Biochemist: Here are the two sequences.

The target, redox-active disulfide protein 2 from Eubacteriales: MNIKILGMGCANCKKLYQSAEEAVKELNTDANIEKVEDIQKIMEYGVMRTPAIVINEKVKAFGRVPSKDEIKEYIKEEN

The starting nanobody, numbered sequentially rather than by an antibody scheme: EVQLVESGGGVVQPGGSLRLSCVASRIIRRMELMAWYRQTPGNQRDWLATIESDGSTDYADSVKGRFTVSRDNAKNTVYLQMNSLRPEDTALYYCRDNVRGYWGQGTLVTVSS

In silico complex, binder last:
Amino acid sequence: MNIKILGMGCANCKKLYQSAEEAVKELNTDANIEKVEDIQKIMEYGVMRTPAIVINEKVKAFGRVPSKDEIKEYIKEEN
Amino acid sequence: EVQLVESGGGVVQPGGSLRLSCVASRIIRRMELMAWYRQTPGNQRDWLATIESDGSTDYADSVKGRFTVSRDNAKNTVYLQMNSLRPEDTALYYCRDNVRGYWGQGTLVTVSS
């Protein structure tokens, strides 16, 4: 499972990354969490607003910081 | 099985126009984040334009001002209006549902004199 956090290091991007780490840990799932900070690569996902969370190449949320519980549900959708 | 079908590609002269269509299957009940991409041989797919469920749009710099993405929710369809076409716009054009990860099979656009 590959989780990507899209954004260029803003406060909300850091918050999303931390919540994703916590969600993965609490679910005890085998997932790789990656930051994507290159604007050209971010645009390849077609999102217009950051932060965004992408799991297995599917955009789960963009332009907001989903809760840890929402992120857990996104992870479960991919399992 | 088939979730997205592109159409409207063809051969057009430089300066010409084409309108591409992407019809989404009823499995795609709501087109939350739809995008157009294109690909030339030997290269990765390039993002061109995005349209959200509320009609908000954004474009790659290479096509801004020439291409317009739009949607018709009643027809479950997204369009790409391509104006002022150039030979470098020659490519296979793809529609993608970026929430569900579906790609269409593509429609070929050839711009030549």

Where do they meet?

Structural biologist: At the target's helical M43 to Y45, loop residues G46 to R49 and E57, and strand residues K58, V59 and F62. The nanobody uses all three CDR loops, plus framework Y37 against target E44 and W47 against target M43 and G46. Every structure and binding change here is computed, not measured in a lab.

Biochemist: The starting design is our reference. The first step is L to W at position 33 in CDR1, where leucine rests against target V59 and F62.

Structural biologist: The variant is predicted to bind far worse, with no reliable placement on the target. Tryptophan is probably too bulky for that hydrophobic spot.

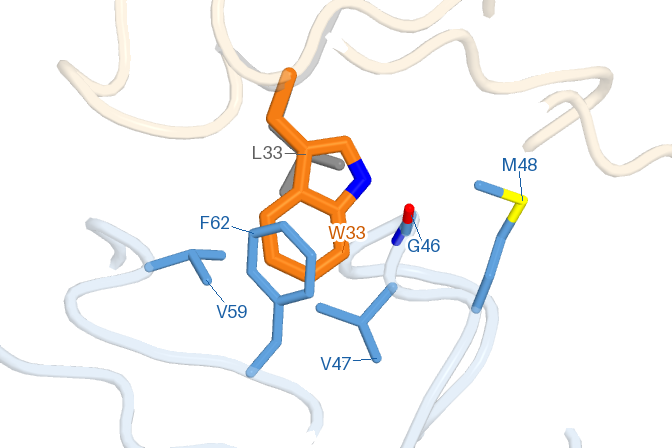
L to W at position 33, overlaid on the reference pose near target V59 and F62, with the old side chain gray, the new orange and target residues blue. These views use one predicted model apiece and draw its polar contacts as dashes; the text counts only contacts that most of the models share.

Biochemist: What about S to G at position 56 in CDR2? The serine grazes target M48.

Structural biologist: Predicted binding is essentially unchanged, so the reference stays. Glycine grazes M48 too, suggesting the hydroxyl contributes little.

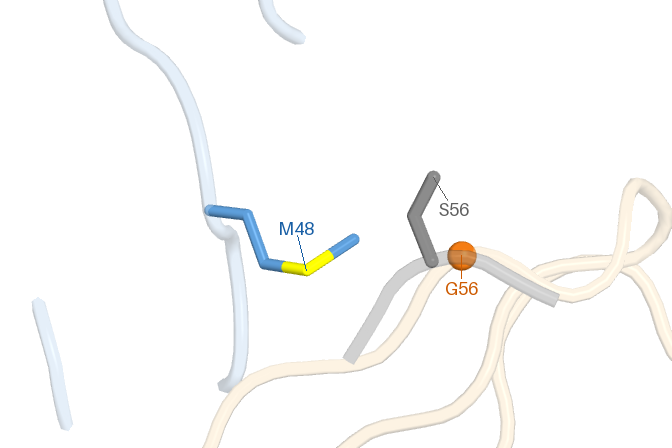
S to G at position 56, beside target M48.

Biochemist: Now E to S at position 52, S to M at 56 and R to N at 96. In CDR2, E52 lies against target M48 and F62 and forms a salt bridge with R49. In CDR3, R96 hydrogen-bonds to the backbone of target E57.

Structural biologist: Together they are predicted to bind far worse, and the pose becomes uncertain. Losing the charge pair or arginine's reach could explain it, but neither is isolated.

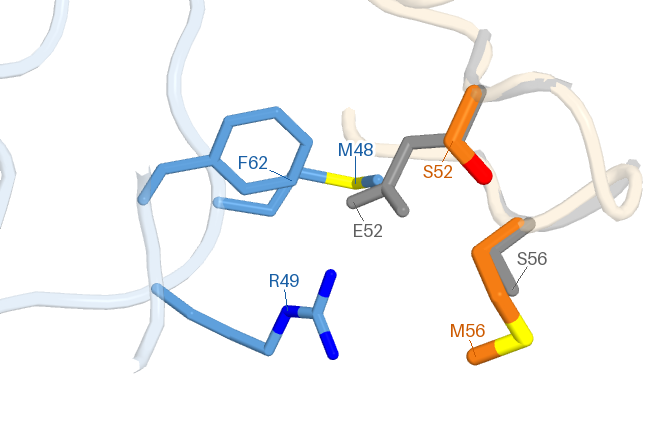
The substitutions at 52 and 56, overlaid on the reference pose near target M48, R49 and F62.

Biochemist: Next come T to V at position 50 in CDR2 and G to A at 101 in CDR3. T50 sits against target G46 and hydrogen-bonds to its backbone, while G101 skims target K58.

Structural biologist: This pair is predicted to bind better and becomes the reference. Valine gives up the hydrogen bond but contacts both G46 and M48, and alanine lightly touches E57 and K58. Added nonpolar contact may help, though the credit cannot be divided.

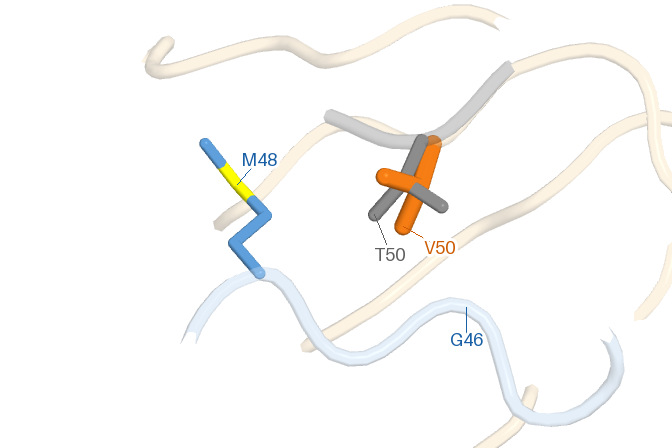
T to V at position 50, with target G46 and M48.

Biochemist: And L to I at position 33, the leucine against target V59 and F62?

Structural biologist: That is predicted to bind far worse, without a dependable pose. Isoleucine is the same size but branches nearer the backbone, so shape seems to matter as well as bulk.

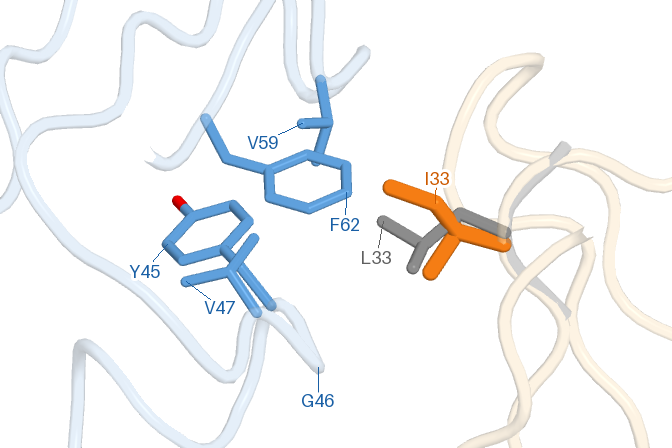
L to I at position 33, near target V59 and F62.

Biochemist: How does E to W at position 52 fare? That glutamate pairs with target R49, beside M48 and F62.

Structural biologist: It is predicted to bind far worse, and no convincing complex emerges. Tryptophan might suit the hydrophobic neighbors, but it cannot balance arginine's charge and may crowd the site.

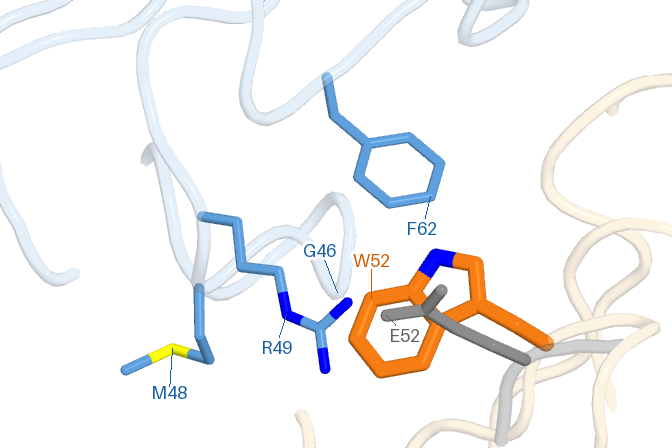
E to W at position 52, near target M48, R49 and F62.

Biochemist: Take D to G at position 58 in CDR2, where aspartate presses against target M48.

Structural biologist: The design is predicted to bind better, so it is the new reference. Glycine hardly reaches M48. Removing a charge from beside a nonpolar methionine may be worth more than the lost contact.

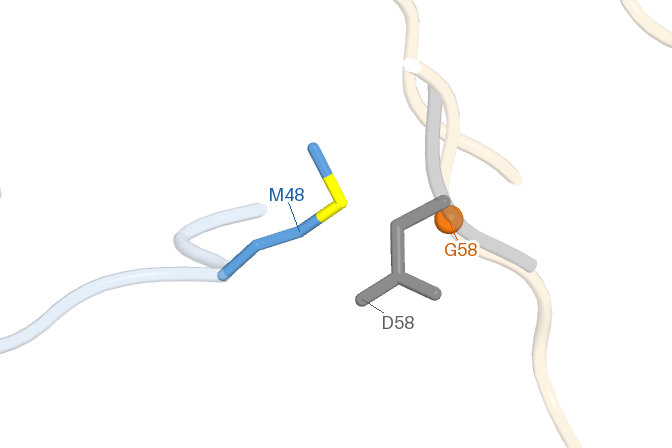
D to G at position 58, beside target M48.

Biochemist: Then L to R at position 33, S to T at 56 and R to N at 96. The old residues meet target V59 and F62, the edge of M48, and the E57 backbone, respectively.

Structural biologist: The combination is predicted to bind far worse, leaving the docking unresolved. A charge against a hydrophobic patch is a plausible cause, as is the shorter side chain at 96.

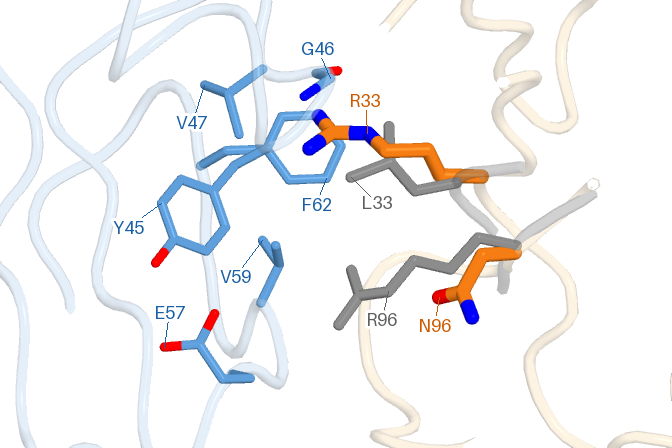
The substitutions at 33 and 96, overlaid on the reference pose near target E57, V59 and F62.

Biochemist: What of S to R at position 56, at the fringe of target M48, with R to Y at 96, the partner of target E57?

Structural biologist: Again the variant is predicted to bind far worse, with no trustworthy pose. The new arginine might repel target R49, or tyrosine may fail to replace the bond to E57.

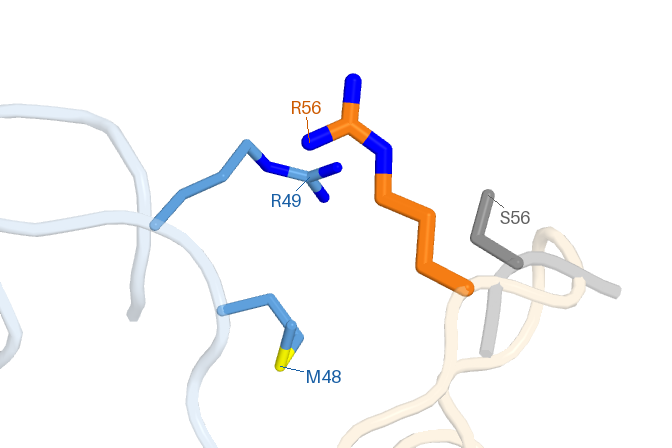
S to R at position 56, near target M48 and R49.

Biochemist: Consider two CDR3 substitutions, R to L at position 96 and R to K at 100. The first arginine bonds to target E57, and the second brushes target K58.

Structural biologist: This design is predicted to bind far worse and finds no clear position. Leucine's side chain cannot donate a hydrogen bond, although the lysine may share responsibility.

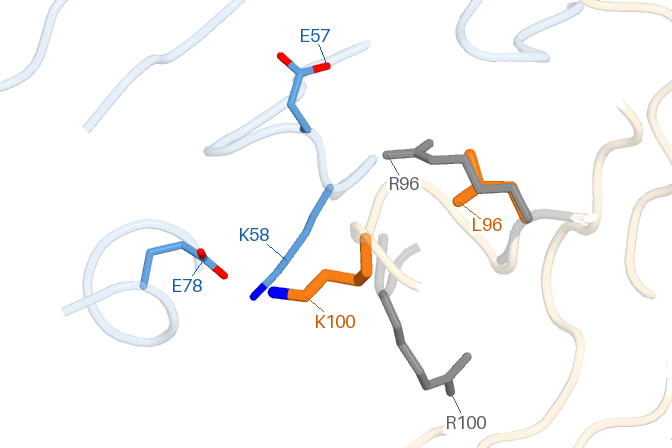
The substitutions at 96 and 100, overlaid on the reference pose near target E57 and K58.

Biochemist: Next, Y to N at position 59 in CDR2 and V to L at 99 in CDR3. The tyrosine just reaches target M43, and the valine skims target K58 and V59.

Structural biologist: Despite those light contacts, the pair is predicted to bind far worse. Asparagine has no consistent target contact, and leucine touches what valine did. Such small differences do not explain the drop.

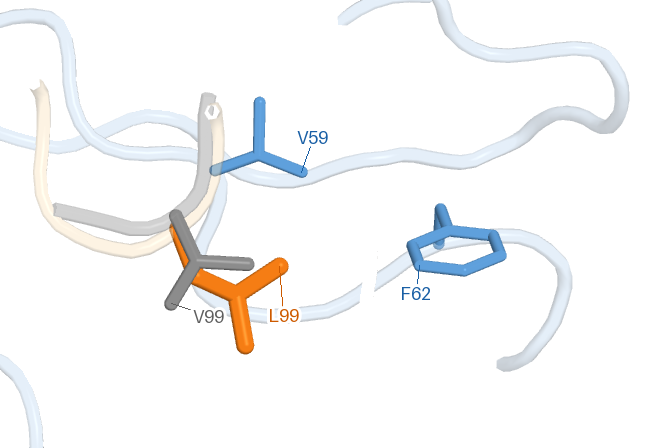
V to L at position 99, near target V59 and F62.

Biochemist: And L to Y at position 33 with S to Q at 56? The leucine lies on target V59 and F62, the serine by target M48.

Structural biologist: They are predicted to bind far worse. Tyrosine keeps leucine's partners, contacts G46 and hydrogen-bonds to the G46 and V47 backbone, while glutamine grazes R49. But the nanobody's V50 loses its packing against G46, so the ring may be displacing an existing contact.

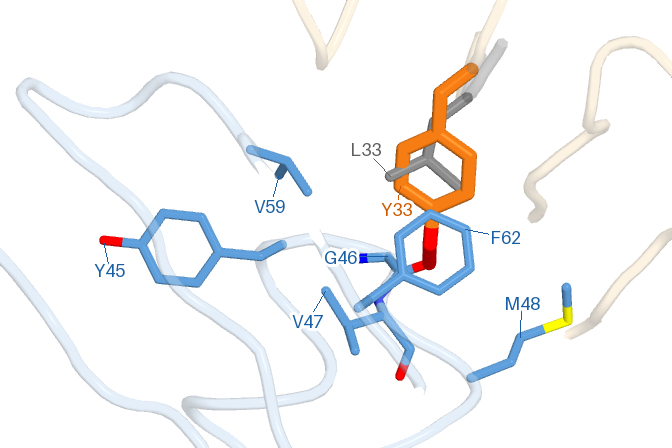
L to Y at position 33, among target G46, V47, V59 and F62.

Biochemist: What does V to N at position 99 do alone, given valine's light touch on target K58 and V59?

Structural biologist: It is predicted to bind far worse, even though asparagine gains a hydrogen bond to the V59 backbone. Perhaps valine's branching near the backbone helps shape CDR3.

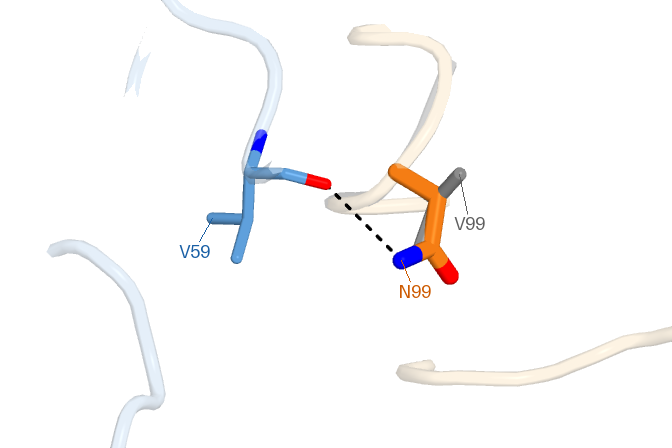
V to N at position 99, beside target V59.

Biochemist: How about R to Y at position 100, where arginine brushes target K58?

Structural biologist: That too is predicted to bind far worse. Tyrosine brushes K58 in the same way, so the contacts offer no explanation.

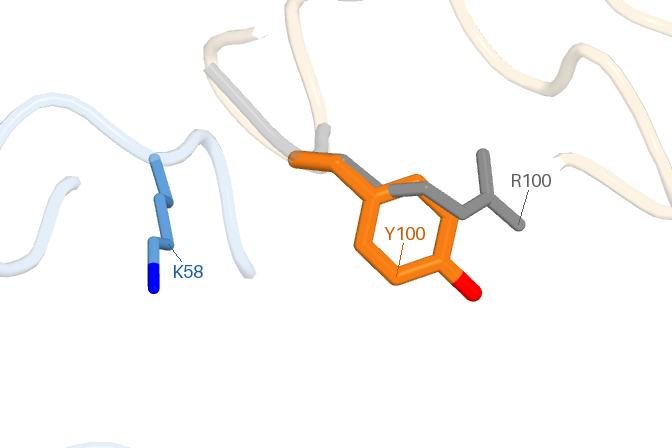
R to Y at position 100, beside target K58.

Biochemist: Now V to T at position 50, S to A at 53 in CDR2 and V to T at 99. V50 contacts target G46 and M48, S53 has no regular partner, and V99 skims target K58 and V59.

Structural biologist: The trio is predicted to bind better and takes over as the reference. T50 regains the G46 hydrogen bond while keeping both contacts. A53 has no regular partner either, and T99 retains valine's light contacts and branched shape. The restored bond may help, but no substitution is isolated.

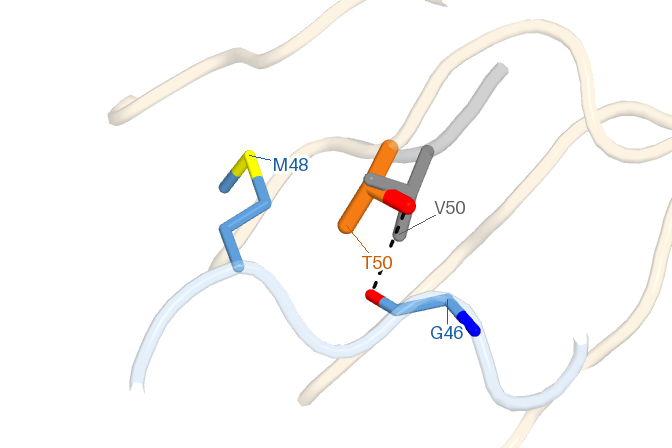
V to T at position 50, with target G46 and M48.

Biochemist: Then L to F at position 33, T to V at 50 and R to Y at 96. The old residues engage target V59 and F62, G46 and M48, and E57, respectively.

Structural biologist: This set is predicted to bind far worse, with no settled pose. Valine at 50 was tolerated earlier, so suspicion falls on the two aromatic rings.

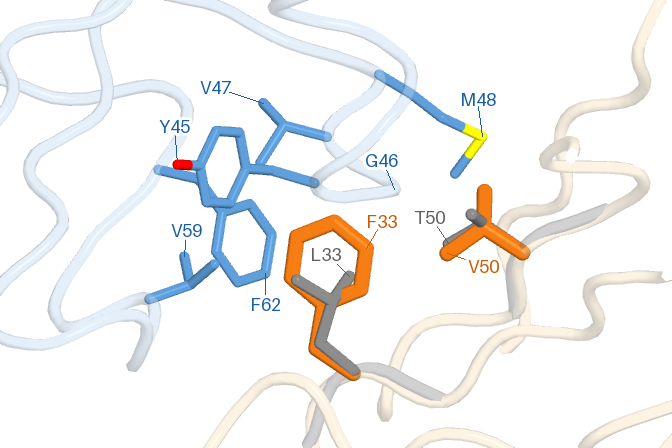
The substitutions at 33 and 50, overlaid on the reference pose near target G46, M48, V59 and F62.

Biochemist: Which design is best overall?

Structural biologist: The current reference, which is predicted to bind far better than the start, with a confidently modelled interface. It carries A53, G58, T99 and A101, with threonine back at 50.

Its sequence: EVQLVESGGGVVQPGGSLRLSCVASRIIRRMELMAWYRQTPGNQRDWLATIEADGSTGYADSVKGRFTVSRDNAKNTVYLQMNSLRPEDTALYYCRDNTRAYWGQGTLVTVSS

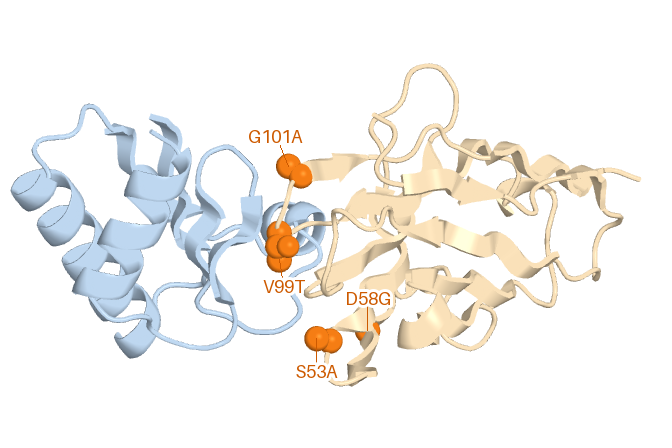
The final complex, target pale blue and nanobody pale orange, with side chains that differ from the start as orange spheres.

Biochemist: So what does this target want from a binder?

Structural biologist: The predictions favor leucine at 33 against target V59 and F62, and glutamate at 52 opposite target R49. They favor a compact branched residue at 50 over target G46 and M48. Arginine at 96, bonding to target E57, looks important, although it never changes alone.

The nanobody's Y37, W47 and N98 also carry the interface, with N98 bonding to the backbone of target Y45 and V59, but none is varied. Around that core, the best design has glycine at 58 near target M48, a small branched residue at 99, arginine at 100 and alanine at 101 against target E57.

The predictions argue against extra bulk or altered branching at 33, tryptophan at 52, asparagine at 99 and tyrosine at 100. An added hydrogen bond alone is no assurance of better predicted binding.